Reading substitutions in a nanobody against a response regulatory domain

The target is a response regulatory domain-containing protein from Candidatus Marinimicrobia.

Target sequence: MNQTEKTFADYKGTENVLVVEDEEMTRNMVTEILEGLGYTVLNAPNAETAIEISDDFEDDIHLLLSDVIMPLMNGKQLSNQLAMSRPTMKVLFMSGYTDNMLAPYGILEENIHFLQKPFSVKILTQKVRETLDS

Starting nanobody, numbered sequentially along the chain: QVQLVESGGGLVQAGGSLRLSCAASGSDIRLVNMGWYRQAPGKQRELVATITRHGKIKYADSVKGRFTISRDNAKNTVYLQMNSLKPEDTAVYYCRHWVLRNRSLKEYWGQGTQVTVSS

Modelled complex:
């Protein structure tokens, strides 16, 4: 059984990823990890900036990696809005809350990709690749 | 270095008109997004009108049909024509310049110009 065969290189990619995270250290860490795997990473501290980035970016955004809970516009609302102009974009949500606290945001549905904070480099990179390949 | 200078504000009677100007230096406004925002006392800054580098224009619902954003590329200047002004339009109006640089937005703001609409 080759249960340990996956490595950092197995999660490489060239896709364009938009990261939305209000905590600067977390946003920078995620950006650096994904860029190290070959992804093009755009980042925003909130939903409003993420929309402005999406409007200004001239290529596809293949993945939205976003906080669920944000003031003014939450991650689900953001994903719905971006999907109107980017219908093939995949979505991966990040949250430190339990599943029960996420139900009002529509995150508990079977087809929703989710990454619980805190997460390891391995968990982050695996989940990103899995979401893009889904 | 990008600098934005707003002008054209002042005191105007309700129903009147003003034209705000935002003269940009250090950046070609054709290559960036430009916009007008406003902030009334005790309130948060809000979008008024924006024009993207691709020409897409957006207005706040409260100003649609009354305000028009435009640009003069030769003068490197963005305008806000404000018609049918109401006391609720009283605010400091700010010019914003933004564009995606590398992985994130880079933005600059002007110092603002006061618009006061008397009833």
């Amino acid at each position: 059984m080759n249960q340990t065969e996956k490595t950092f290189a197995d999660y490489k990619g060239t896709e364009n990823v938009l990261v939305v995270e209000d905590e600067e250290m977390t946003r920078n860490m995620v950006t650096e990890i994904l860029e190290g795997l070959g992804y093009t990473v755009l980042n925003a501290p909130n939903a409003e900036t993420a929309i402005e980035i999406s409007d200004d970016f001239e290529d596809d955004i293949h993945l939205l990696l976003s906080d669920v809970i944000m003031p003014l516009m939450n991650g689900k609302q953001l994903s719905n809005q971006l999907a109107m102009s980017r219908p093939t974009m995949k979505v991966l949500f990040m949250s430190g809350y339990t599943d029960n606290m996420l139900a009002p945001y529509g995150i508990l549905e079977e087809n929703i990709h989710f990454l619980q904070k805190p997460f390891s480099v391995k968990i982050l990179t695996q989940k990103v690749r899995e979401t893009l390949d889904s | 270095q990008v600098q934005l200078v707003e002008s054209g504000g002042g005191l105007v009677q309700a129903g009147g008109s003003l034209r705000l100007s935002c003269a940009a230096s250090g950046s070609d406004i054709r290559l960036v997004n430009m916009g007008w925002y406003r902030q009334a006392p005790g309130k948060q800054r809000e979008l008024v009108a924006t024009i993207t580098r691709h020409g897409k224009i957006k207005y706040a619902d409260s100003v649609k049909g009354r305000f028009t954003i435009s640009r003069d590329n030769a003068k490197n200047t963005v305008y806000l024509q404000m018609n049918s002004l109401k006391p609720e339009d009283t605010a400091v109006y700010y010019c914003r310049h933004w564009v995606l640089r590398n992985r994130s937005l880079k933005e600059y703001w002007g110092q603002g110009t006061q618009v006061t609409v008397s009833s």

All structures here are computed, and every verdict on binding is a prediction drawn from a modeled interface, not a measurement.

Claim: the R53I variant is a better binder than the starting design. Agree or disagree? Disagree; it is predicted to bind far worse. The binder's R53, in CDR2, forms salt bridges with the target's D56 and E58, rests against D56 and hydrogen bonds to its backbone. Isoleucine has neither a charge nor a side-chain donor, and the variant finds no reliable placement on the target. This acidic patch probably calls for a positive partner. The starting design remains the current lead.

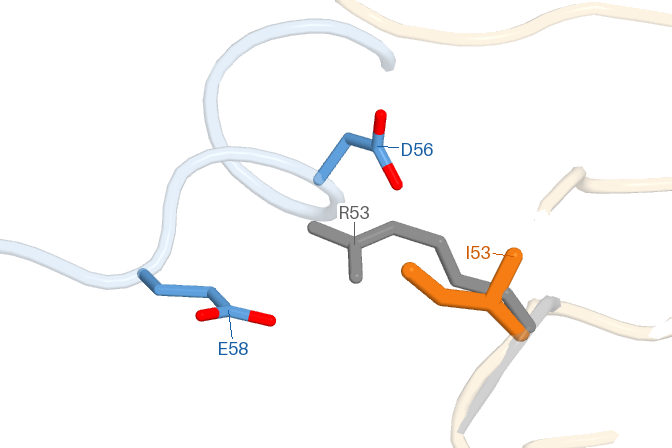
R53I overlaid on the lead's pose near the target's D56 and E58, with the old side chain gray, the new one orange and target residues blue. Only one of the repeated predictions is pictured each time, with dashes for its possible hydrogen bonds; the discussion ignores those that don't recur across predictions.

True or false: the R53L+K56R+N102K variant would outperform the current lead. False; it is expected to underperform badly, and no convincing complex emerges. The binder's K56 only grazes the target's D55, and its N102 in CDR3 only grazes the target's L42. The likeliest cause is again a hydrophobic residue replacing R53, though the substitutions are not tested separately.

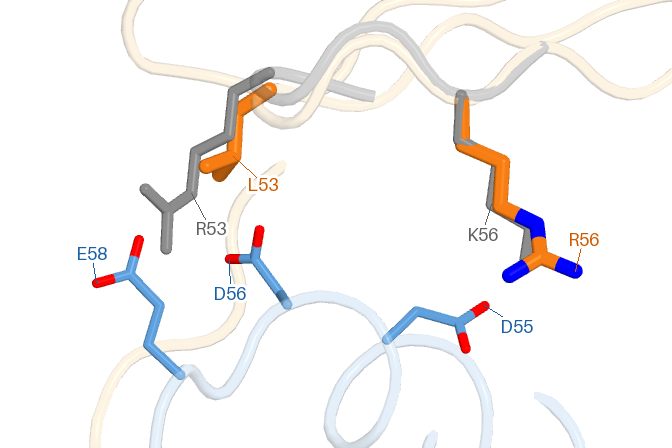
R53L and K56R overlaid on the lead's pose, beside the target's D55, D56 and E58.

Does H54Y+S104T+L105P strengthen binding to the target? No, predicted binding gets much weaker, and the model cannot settle on a pose. In the lead, H54 in CDR2 hydrogen bonds to the target's E58. In CDR3, S104 brushes the target's N43 and I53, while L105 lies against its helix at T49, E52 and I53. Proline could shrink that contact and constrain the loop, but the bulkier tyrosine may share the blame.

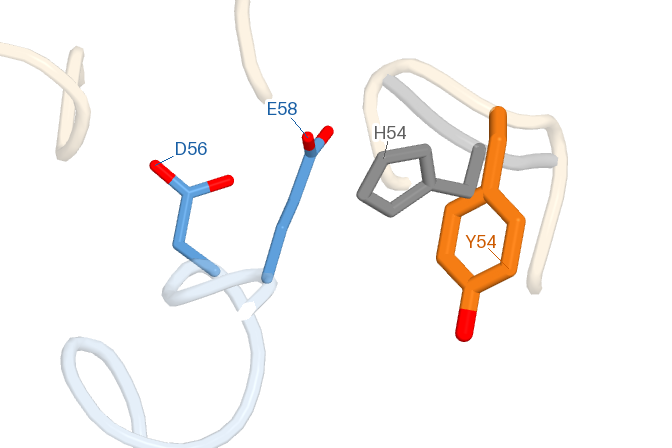
H54Y overlaid on the lead's pose, with the target's D56 and E58.

Is R103K+S104M+L105P deleterious to binding? Yes, severely so in the prediction, which yields no dependable binding mode. The binder's R103, in CDR3, makes a salt bridge with the target's E35 and meets its N43 through packing and a backbone-to-backbone hydrogen bond. Lysine keeps the charge, so suspicion falls more on L105P, which this variant shares with the previous one. Neither isolates it.

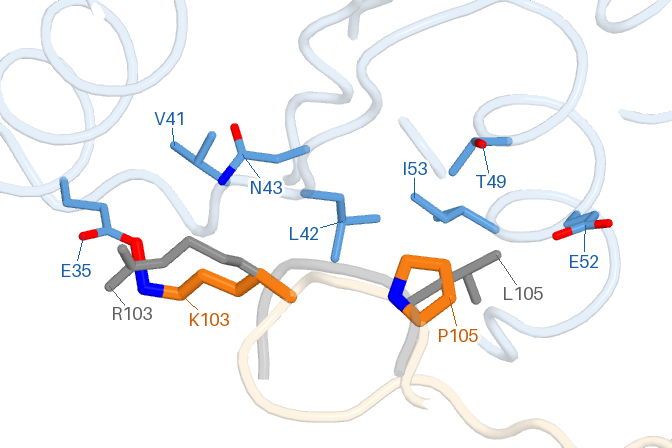
R103K and L105P with the target's E35, V41, L42, N43, T49, E52 and I53.

Judge the N33V+R103E+L105K variant: does binding drop? Yes, computed binding drops steeply, and the nanobody's position becomes uncertain. Valine cannot make the hydrogen bond that N33, in CDR1, gives to the target's D56. Glutamate at binder position 103 would face the like charge of the target's E35, and lysine at 105 brings a charge to the target's nonpolar I53. Any of these could be costly.

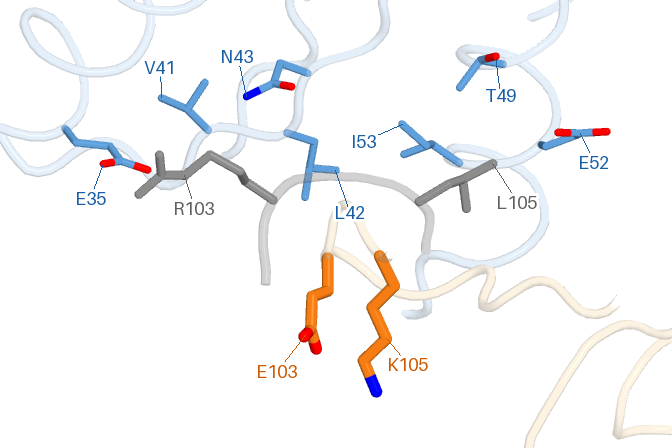
L105K and R103E overlaid on the lead's pose, among the target's E35, V41, L42, N43, T49, E52 and I53.

Is the R96Y+S104N+L105H variant a poorer binder than the current lead? Yes, it is predicted to be far poorer, with no trustworthy pose. The binder's R96, in CDR3, forms a salt bridge with the target's E52, which tyrosine cannot reproduce. Histidine also puts a polar ring where L105 offers an aliphatic surface to the target's helix. Both plausibly matter more than the change at the lightly engaged S104.

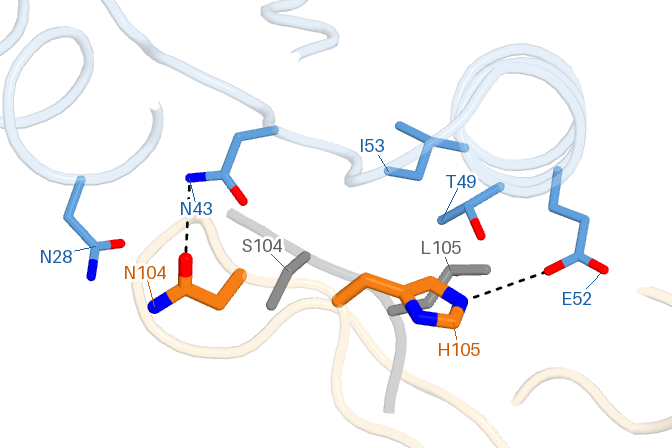
L105H and S104N with the target's N28, N43, T49, E52 and I53.

Claim: the R53K+H54K+V99A variant is a better binder than the current lead. Agree or disagree? Agree, it is predicted to bind better. The binder's K54 forms a salt bridge with the target's E58, where histidine made a hydrogen bond. K53 gives up the arginine's network and only skims the target's D56, as does CDR3 position 99 with either valine or alanine. Unlike isoleucine or leucine, lysine keeps position 53 positive, which suggests that charge near this patch matters more than the exact bonds. No single substitution can be credited, and all three pass into the new lead.

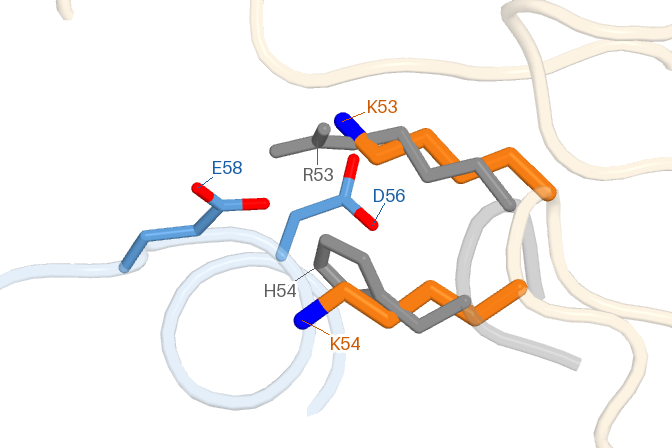
R53K and H54K beside the target's D56 and E58.

True or false: the N33Y+R96K+R103I variant would outperform the current lead. False; the prediction puts it far behind and gives it no credible placement. In the lead, N33 bonds to the target's D56 and R96 pairs with its E52, while R103 contacts its T31, E35 and N43. Tyrosine may be too large for the asparagine's role, lysine has less reach than arginine, and isoleucine cannot pair with a glutamate. Their individual costs remain unknown.

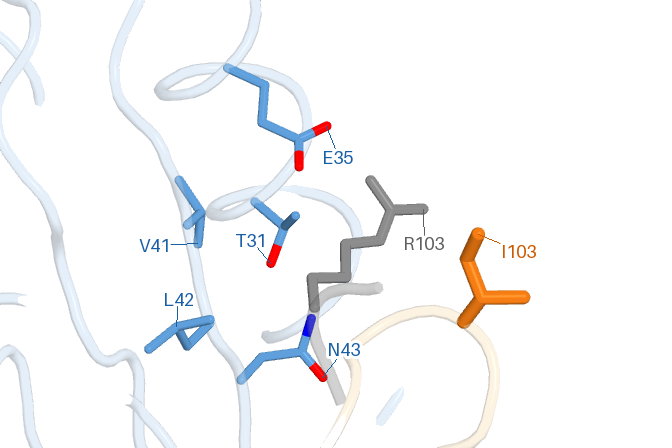
R103I overlaid on the lead's pose, with the target's T31, E35, V41, L42 and N43.

Does S104A strengthen binding to the target? No, modeled binding stays about the same. The binder's serine has only a glancing contact with the target's N43 and I53, and alanine has no lasting one. The neighboring R103 also loses its backbone hydrogen bond to the target's N43, so neither that bond nor the serine hydroxyl appears essential. The lead keeps S104.

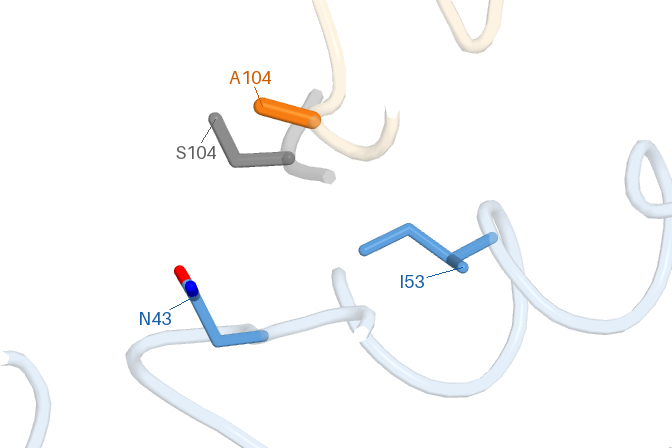
S104A near the target's N43 and I53.

Is R103L deleterious to binding? No; it is predicted to be advantageous. The binder's arginine leans on the target's T31 and E35, with a salt bridge to E35 and a backbone bond to N43. Leucine drops these and settles against T40 and L42 on a target strand. Covering that largely nonpolar surface probably repays the loss of an ion pair that competes with water. Because this substitution stands alone, the gain belongs to it, and it joins the lead.

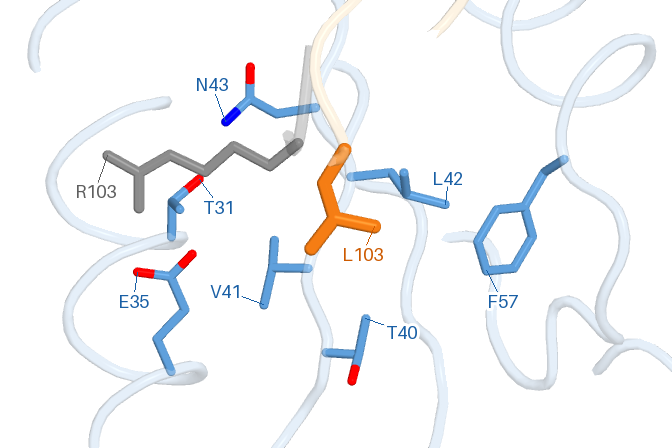
R103L among the target's T31, E35, T40, V41, L42, N43 and F57.

Judge the K53R+R96K+L100V variant: does binding drop? Yes, it drops in the prediction, even though polar contacts are added. The restored R53 bonds to the backbone of the target's D56 and forms salt bridges with D56 and E58, and K96 retains the bridge to its E52. Elsewhere, the binder's Y37 gains a hydrogen bond to the target's E52, its K58 pairs with D55, and its N33 presses against D56.

The visible loss is at binder position 100 in CDR3. Leucine spans the target's L42, I53, D56 and F57, whereas the shorter valine keeps I53, D56 and the backbone hydrogen bond to D56 but no longer reaches L42 or F57. That lost hydrophobic packing may outweigh the polar gains, although it is not tested alone. The lead is unchanged.

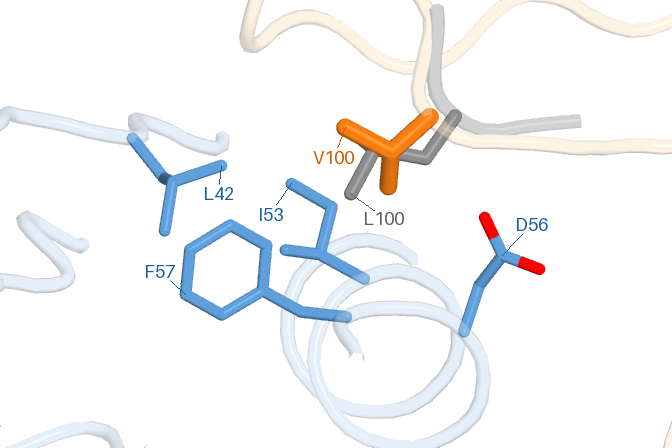
L100V with the target's L42, I53, D56 and F57.

Is the K53R+L100R+L105M variant a poorer binder than the current lead? Yes, far poorer by prediction, and no well-defined complex results. Arginine at binder position 53 has already appeared in bound models, and methionine preserves the nonpolar character of L105, which rests on the target's E52 and I53. L100R is therefore the main suspect, since it would push a charge toward the target's L42, I53 and F57.

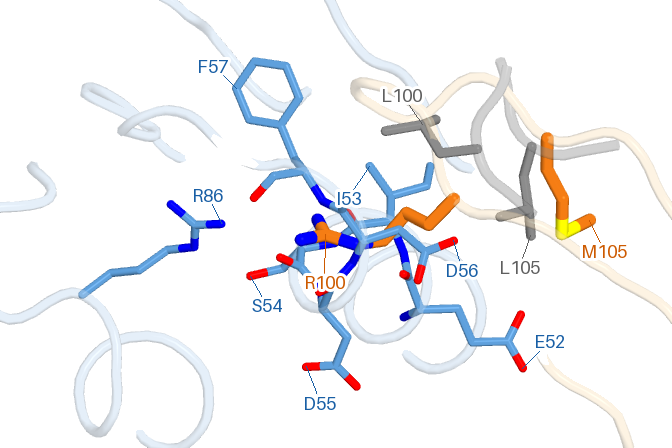
L100R and L105M overlaid on the lead's pose, with the target's E52, I53, S54, D55, D56, F57 and R86.

Claim: the A99L variant is a better binder than the current lead. Agree or disagree? Disagree; predicted binding is about equal. Like alanine and the original valine, leucine at binder position 99 makes only marginal contact with the target's D56. Extra hydrophobic bulk seems to offer little where there is no surface for it to cover. The lead keeps A99.

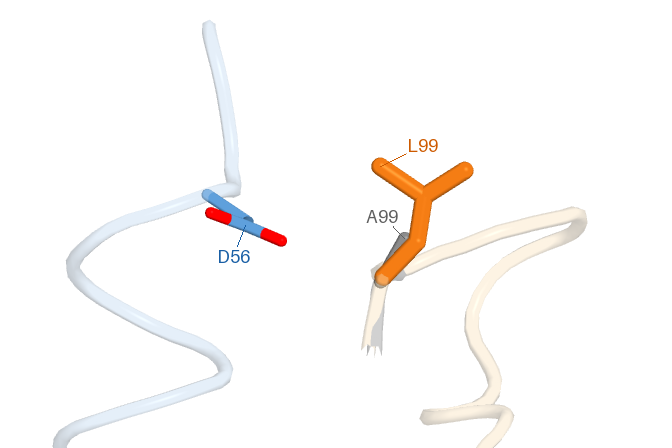
A99L near the target's D56.

True or false: the T52S+S104Q+L105I variant would outperform the current lead. True, it is expected to outperform it. Binder positions 52, in CDR2, and 104 have no persistent contact with the target before or after, and I105 lies on the target's E52 and I53 just as leucine does. The contacts do not explain the gain, though a subtle change in fit or loop shape is possible. All three substitutions are carried forward.

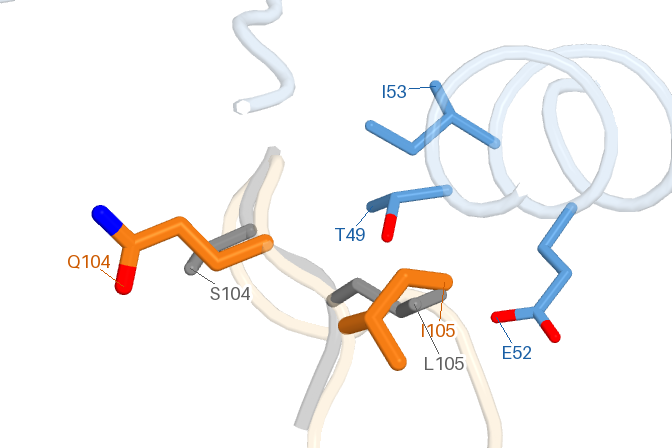
L105I and S104Q beside the target's T49, E52 and I53.

Does N33L+R96Q+L100F strengthen binding to the target? No, computed binding gets much weaker, and the pose is no longer reliable. Leucine at binder position 33 cannot hydrogen bond to the target's D56, and glutamine at 96 lacks the charge to pair with its E52. Phenylalanine keeps position 100 hydrophobic but may fit poorly among the target's L42, I53 and F57. The damage cannot be assigned to any one of them.

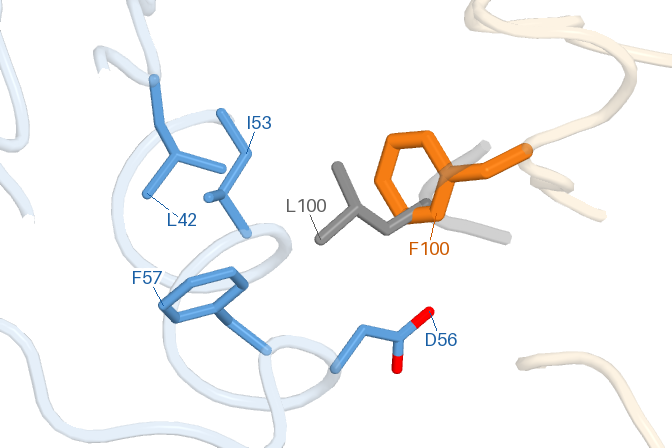
L100F overlaid on the lead's pose, with the target's L42, I53, D56 and F57.

The best design overall carries T52S+R53K+H54K+V99A+R103L+S104Q+L105I. It is predicted to bind far better than the starting nanobody, and its interface is modeled with confidence.

Final sequence: QVQLVESGGGLVQAGGSLRLSCAASGSDIRLVNMGWYRQAPGKQRELVATISKKGKIKYADSVKGRFTISRDNAKNTVYLQMNSLKPEDTAVYYCRHWALRNLQIKEYWGQGTQVTVSS

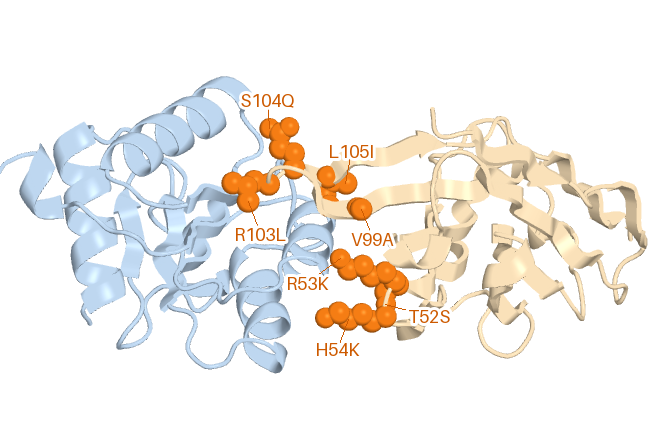
The whole final complex, with the target pale blue, the binder pale orange and the side chains that differ from the start as orange spheres.

The predictions favor aliphatic CDR3 side chains over the target's nonpolar patch. The binder's L100 covers the target's L42, I53 and F57 and bonds through its backbone to D56. L103 covers the target's T40 and L42, and I105 lies on its E52 and I53. W98, never varied, also rests on the target's E52.

Around this patch, the predictions favor partners for the target's acidic residues: the binder's N33 as a hydrogen-bond donor to D56, R96 as a counter-charge to E52, and lysines at 53 and 54 near E58. In the final model, K53 makes the salt bridge to E58. Binder positions 99 and 104 tolerate some variation.

The clearest thing to avoid is a hydrophobic residue at binder position 53. Variants that replace N33, R96 or L100, or put proline, lysine or histidine at 105, are also predicted to bind worse, though that evidence comes only from combined substitutions. More salt bridges do not by themselves make a better predicted binder of this target.